# Redesigning a Minibinder for Acyl Carrier Protein

The target was a bacterial acyl carrier protein, the small, acidic protein that holds growing chains during fatty acid synthesis. The site centered on a helix and its neighboring loops, where hydrophobic side chains lay among aspartates and glutamates.

Target sequence: MVLEKIKKIVVEQLGVEEEEVSMESSFIDDLGADSLDIVELIMALEEEFDIEIPDDEAEKISTVNDVVEYVKNNS

The starting binder had 73 residues and faced this site with two arginine-rich helices.

Starting sequence: DSEDERERRRRALRRRLRSYIRSAIRFIRRVREELRDNGLDEEDIEAFDEAFMAAVRRLRRIVREALRARLAQ

The predicted pose of the binder on its target:
Amino acid sequence: MVLEKIKKIVVEQLGVEEEEVSMESSFIDDLGADSLDIVELIMALEEEFDIEIPDDEAEKISTVNDVVEYVKNNS
Amino acid sequence: DSEDERERRRRALRRRLRSYIRSAIRFIRRVREELRDNGLDEEDIEAFDEAFMAAVRRLRRIVREALRARLAQ
């Protein structure tokens, strides 16, 4: 499932526990990501789903749900 | 060459660029740690990060546009 793949990437990239990751989780505010972590996260998502996430779309992404919706609409 | 072949080349280049950017991020994190350890404050560190992030975003945008415009022709 898309959500499960996204959770695995978030866990791996941010070094958090799976239990900390929910749809409402903010990468920066809730999961401790810095700006460099966000770049790596975006690139990992592009690779996993074989998509492009342009800067203007990446700037709109703040929560796990934002990623889920983008992937569903662009893959 | 076919459209499928051109798309495969574009994907391969994107993967290589992402790999190089990951390596650059690891390097930049080491630099950031050294700057912090040597007494630069968080404002200076944030300015350093912002400069790097702006460069990464610009690079990704330039390459994406070039690949779309030139290799799709």
């Amino acid at each position: 499932m898309v959500l499960e793949k996204i959770k695995k990437i978030v866990v791996e990239q941010l070094g958090v526990e799976e239990e900390e990751v929910s749809m409402e989780s903010s990468f920066i505010d809730d999961l401790g990501a810095d700006s460099l972590d966000i770049v790596e996260l975006i690139m990992a998502l592009e690779e996993e789903f074989d998509i492009e996430i342009p800067d203007d779309e990446a700037e709109k992404i703040s929560t796990v749900n934002d990623v889920v919706e983008y992937v569903k609409n662009n893959s | 060459d076919s459209e499928d072949e051109r798309e495969r080349r574009r994907r391969a280049l994107r993967r290589r660029l992402r790999s190089y950017i990951r390596s650059a991020i690891r390097f930049i994190r080491r630099v950031r740690e050294e700057l912090r350890d040597n007494g630069l404050d968080e404002e200076d560190i944030e300015a350093f990060d912002e400069a790097f992030m702006a460069a990464v975003r610009r690079l990704r945008r330039i390459v994406r546009e070039a690949l779309r415009a030139r290799l799709a022709q």

All structures were predicted, and each outcome was computed from the modelled interface rather than measured. Every trial made substitutions in the current lead, the best design up to that point, and was compared with it. Residues belong to the binder unless identified as the target's.

## Trial 1

R18→Y ranked better and became the current lead. In helix 1, arginine had rested against target M43, E46 and E47, forming salt bridges with the glutamates. Tyrosine covered the same residues and hydrogen-bonded to target E46, while R10 and R14 gained salt bridges to target D50. An aromatic ring with a polar tip plausibly suited this partly hydrophobic, partly acidic patch.

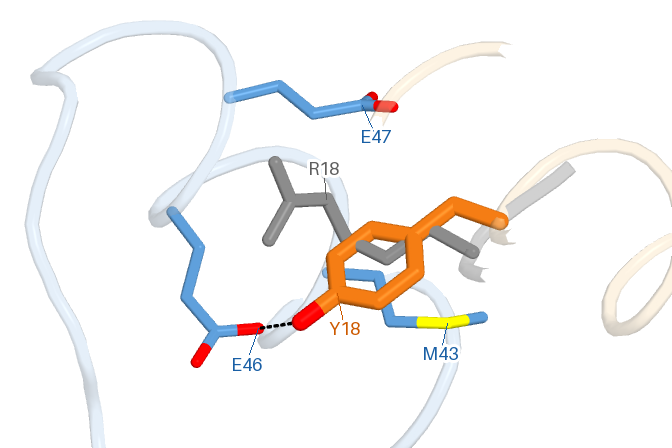
R18→Y beside target M43, E46 and E47, with the old side chain gray, the new one orange and target residues blue. Each close-up shows one of several predicted models, with close polar atoms joined by dashes; the text goes by what most predictions agree on, which may be fewer bonds.

## Trial 2

R58→A + R68→H ranked better, and both helix 2 substitutions were carried forward. Position 58 had no lasting target contact before or after. At 68, a salt bridge to target E52 gave way to a hydrogen bond and close packing with that residue. This was the visible difference, but neither substitution could be credited alone.

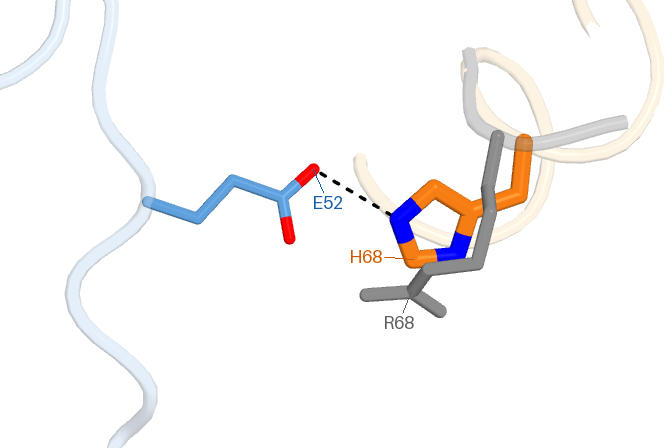
R68→H beside target E52.

## Trial 3

R22→E + R29→Q + R57→A + R64→L ranked far worse. In helix 1, position 22 lost its salt bridge to target E47 and placed a negative charge near target E40, while Q29 offered only hydrogen bonds to target D34 and D37 in place of salt bridges. A57 withdrew from target D55, and L64 still met target E52. Losing so much positive charge opposite an acidic surface was a likely cause.

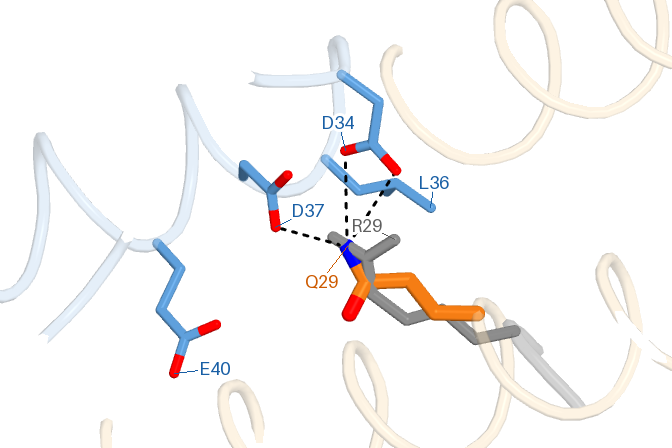
R29→Q among target D34, L36, D37 and E40.

## Trial 4

With Y18→A, the design ranked worse. Alanine only grazed target M43 and E47 and could not hydrogen-bond to target E46. R14 also lost its hydrogen bonds to the target backbone. The result suggested that position 18 needed enough bulk to cover this patch.

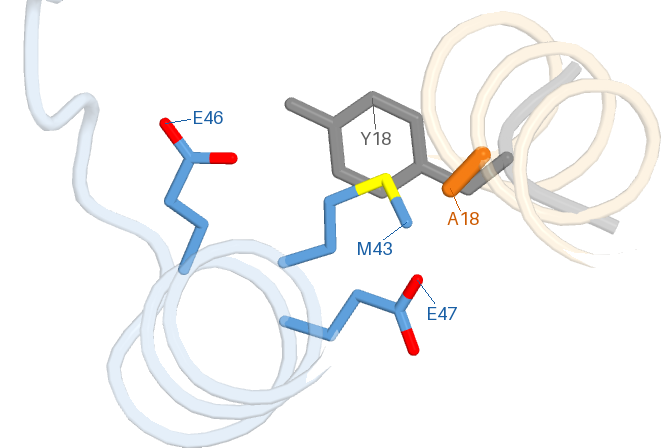
Y18→A beside target M43, E46 and E47.

## Trial 5

R14→W + F52→L + R61→M + R64→F ranked far worse, and no reliable binding arrangement was predicted. R14 had bonded to the backbone of target E46 and I51 and paired with target D50. On helix 2, F52, R61 and R64 had met target L36, D55 and E52, respectively. Hydrophobic replacements could not supply the arginines' salt bridges, although no single culprit could be identified.

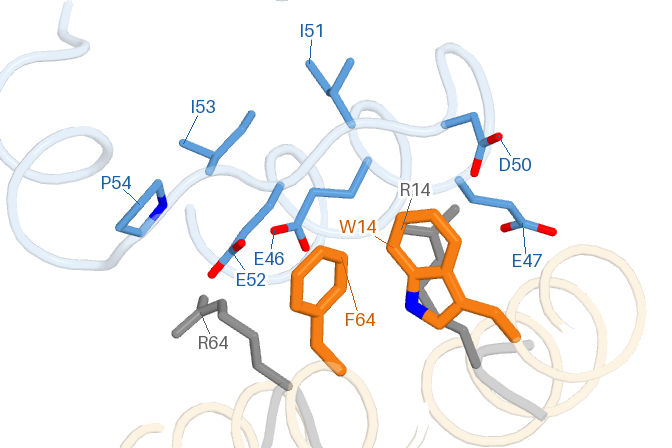
R14→W and R64→F near target E46, E47 and the loop from D50 to P54.

## Trial 6

Y18→E + R29→K gave a design that ranked worse. E18 still touched target M43 but set a negative charge beside target E46, where tyrosine had made a hydrogen bond. K29 stayed against target L36 and bridged to target D37 and E40 instead of D34 and D37. Repulsion at 18 seemed the likelier problem, though the two effects were not separated.

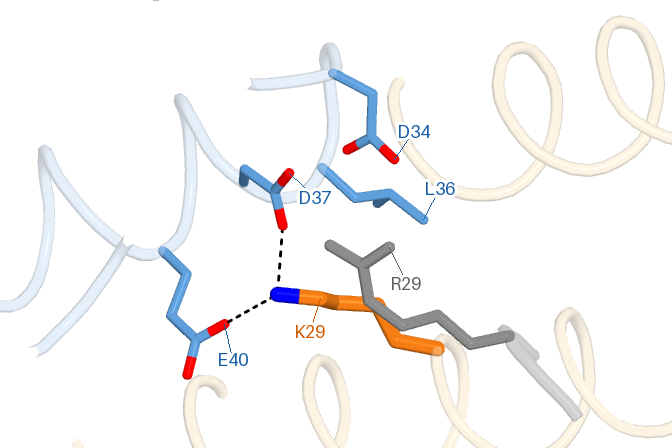
R29→K among target D34, L36, D37 and E40.

## Trial 7

R29→Q + F52→L + M53→Q + H68→F ranked far worse. Position 29 lost its salt bridges to target D34 and D37, and the more polar Q53 no longer reached target V39. L52 remained against target L36, while F68 touched target E52 without a hydrogen bond. Weaker charge pairing and poorer hydrophobic cover may both have contributed.

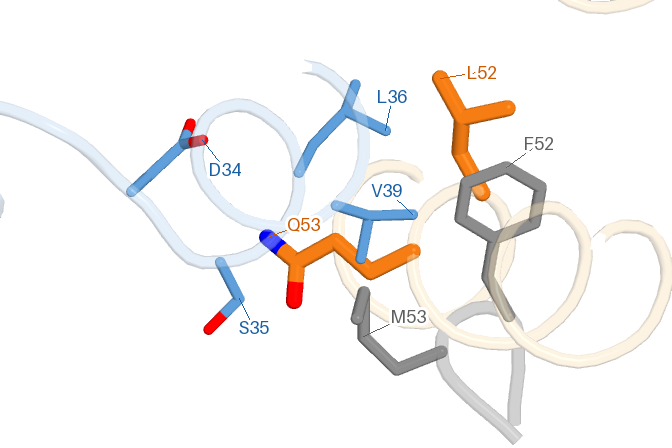
M53→Q and F52→L near target D34, S35, L36 and V39.

## Trial 8

R11→H + Y18→V + R22→W + R64→I ranked far worse, leaving the binder without a dependable predicted placement. R11 and R22 had formed salt bridges with target D50 and E47, and R64 had lain against target E52. Removing these charges while shrinking the side chain over target M43 probably took away too much at once.

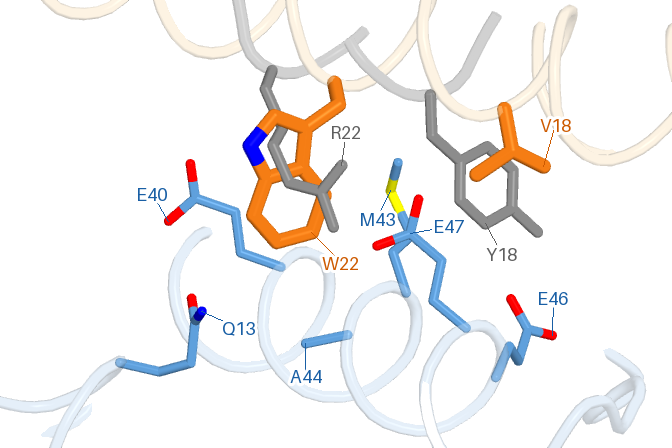
R22→W and Y18→V near target E40, M43, A44, E46 and E47.

## Trial 9

R57→T left the ranking about the same, so the current lead stood. Arginine had leaned on target D55 without a salt bridge, whereas threonine only brushed target V39 and D55. R64 meanwhile gained a salt bridge to target E52. This helix 2 position apparently did not need a long, charged side chain.

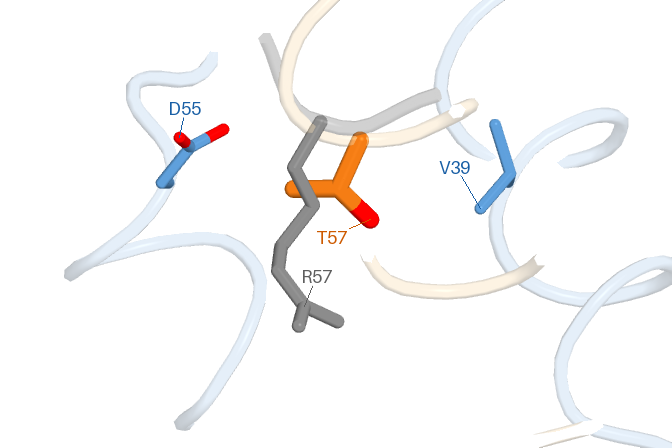
R57→T near target V39 and D55.

## Trial 10

H68→T also ranked about level and was not kept. Threonine gave up the hydrogen bond to target E52 and scarcely reached that residue. Histidine's contact therefore seemed dispensable, a caution against attributing the gain in trial 2 to that bond.

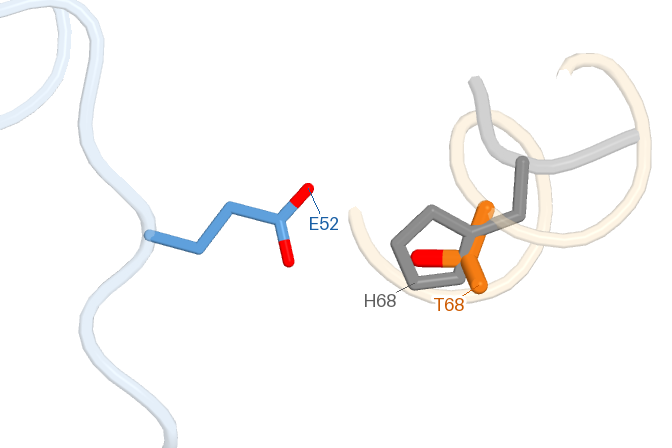
H68→T beside target E52.

## Trial 11

F52→M ranked better and became the current lead. Phenylalanine, in helix 2, had lain against target L36, but methionine made no persistent target contact. V56 met target L36 instead, and R32 lost its salt bridge to target D34. The helices may have settled differently around the flexible side chain, but the contacts did not clearly explain the gain.

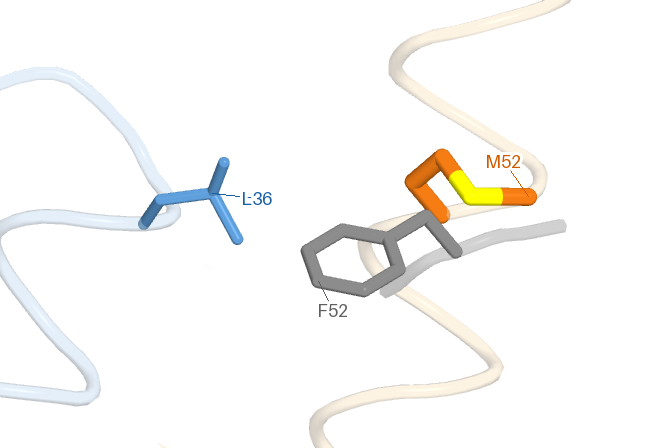
F52→M near target L36.

## Trial 12

R10→M + R14→Q + I28→V + R60→Q ranked far worse. Positions 10 and 14 lost their salt bridges to target D50, and R14's backbone hydrogen bonds disappeared. Q60 stayed against target M43 but lacked arginine's bonds to target E46, D55 and the I53 backbone. V28 made firmer contact with target L36, which apparently could not offset the depleted polar network.

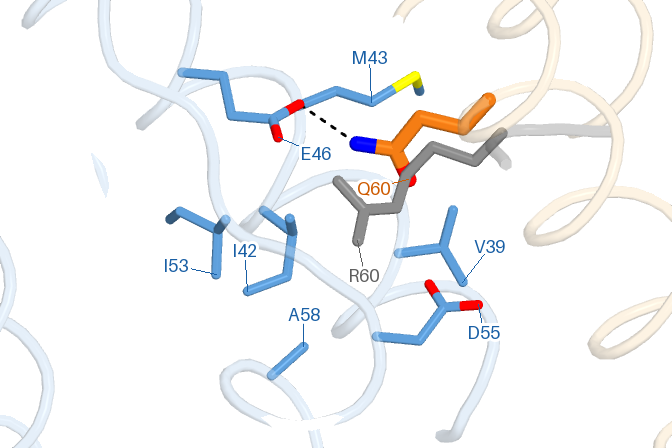
R60→Q near target M43, E46, I53 and D55.

## Trial 13

R60→N ranked worse. Asparagine, in helix 2, still touched target M43, but the salt bridges to target E46 and D55 and the hydrogen bond to the target I53 backbone were lost. R64 took over the bonds to target E46 and I53, evidently without fully compensating.

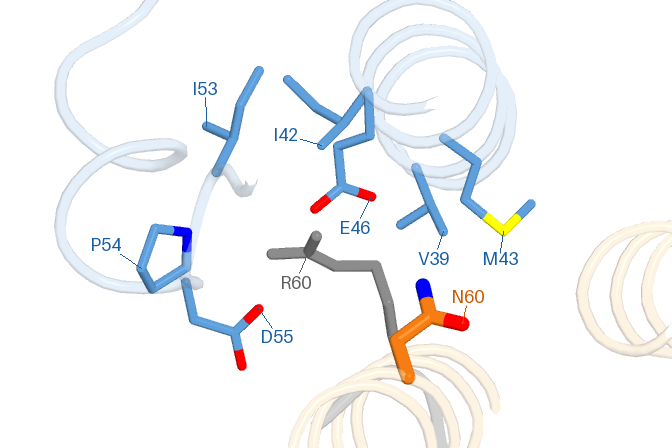
R60→N near target M43, E46, I53 and D55.

## Trial 14

I21→D + R29→H + R57→K + R64→A ranked far worse, and the binder adopted a different position. Residue 21 left target M43 and lay against target L36 and V39, with K57 also at target L36. H29 and A64 lost steady contact with the target, including the arginines' salt bridges. Placing a carboxylate opposite a hydrophobic patch while removing those bridges plausibly dislodged the original arrangement.

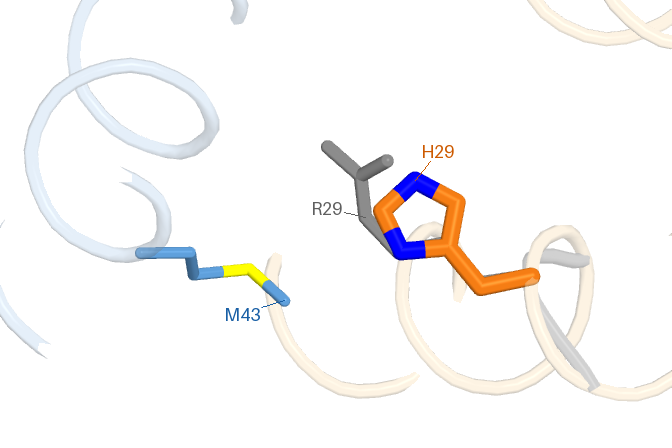
R29→H and target M43, with the old binder superimposed on the new pose.

## Trial 15

R60→L ranked about the same, and arginine was retained. Like asparagine, leucine kept contact with target M43 and gave up the polar bonds. This time R64 formed salt bridges with both target E46 and D55. Leucine's better hydrophobic match to methionine, together with this help from R64, may explain why it was tolerated when asparagine was not.

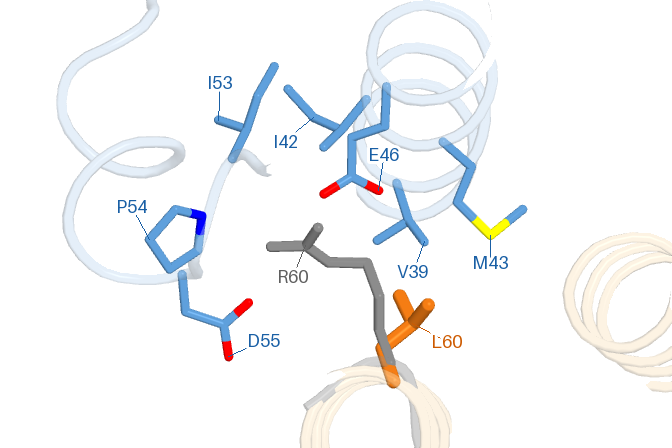
R60→L near target M43, E46, I53 and D55.

## Trial 16

The pair R57→H + R61→N ranked worse. Position 57 exchanged a faint contact with target D55 for packing against target V39. One helical turn away, N61 was too short and uncharged to keep arginine's salt bridge to target D55. That loss was the more obvious explanation, though it was not tested alone.

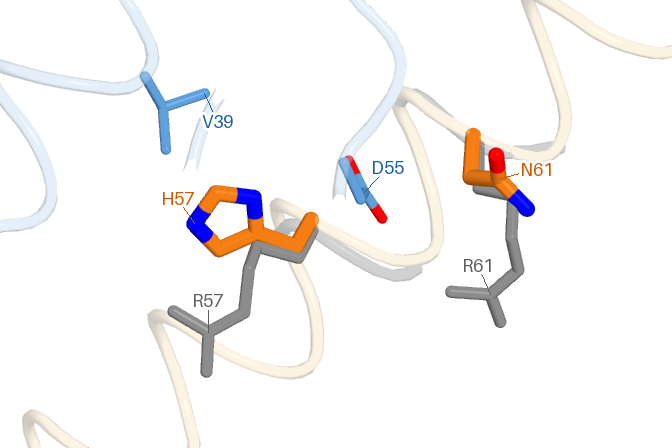
R57→H and R61→N near target V39 and D55.

## Trial 17

R9→E + V31→T + R57→H + L71→A ranked better, and all were kept. Positions 9, 31 and 71 made no sustained target contact in either form, and H57 only skimmed target V39 and D55. Elsewhere, I25 gained contact with target V39, and R64 and H68 with target E52. These shifts did not reveal which substitution helped, but H57 was evidently compatible with improvement when R61 remained.

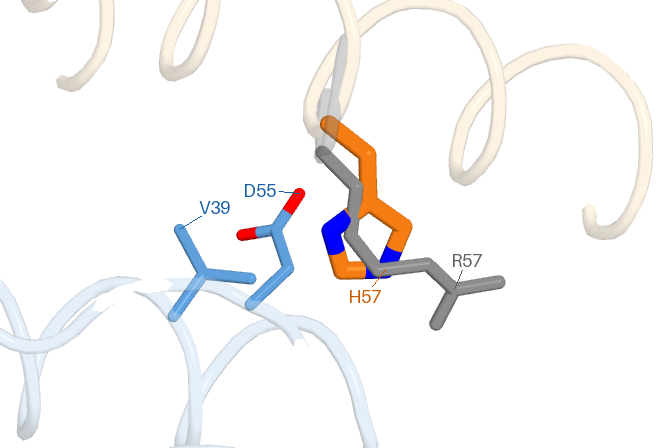
R57→H near target V39 and D55.

## The final design

The best design came from trial 17 and carried R9→E + R18→Y + V31→T + F52→M + R57→H + R58→A + R68→H + L71→A. It ranked far better than the start, and its interface was predicted with confidence.

Final sequence: DSEDERERERRALRRRLYSYIRSAIRFIRRTREELRDNGLDEEDIEAFDEAMMAAVHALRRIVREALHARAAQ

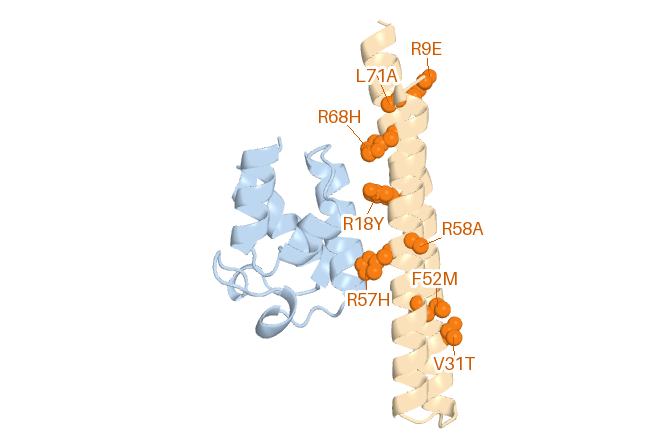
The final complex, with the target pale blue, the binder pale orange and side chains that differ from the start shown as orange spheres.

## What the predictions favored

The predictions favored a hydrophobic center bordered by positive charge. I21, I25, M53 and V56 supplied nonpolar surfaces for target L36, V39 and M43. The clearest single preference was at 18, where tyrosine covered target M43 and hydrogen-bonded to target E46, outranking both arginine and alanine.

Around this center, arginines met the acidic residues: R10, R11 and R14 at target D50, R22 at target E47, R29 at target D34 and D37, and R60 at target E46 and D55. Most were changed only in groups, so their individual worth remained uncertain. Position 60 accepted arginine or leucine, but fared worse with asparagine. Methionine outranked phenylalanine at 52, while 57 and 68 tolerated threonine.

The changes to avoid, on these predictions, were acidic side chains at the interface positions 18, 21 and 22, a small side chain at 18, and the removal of several interface arginines together, which accompanied a poorer ranking every time.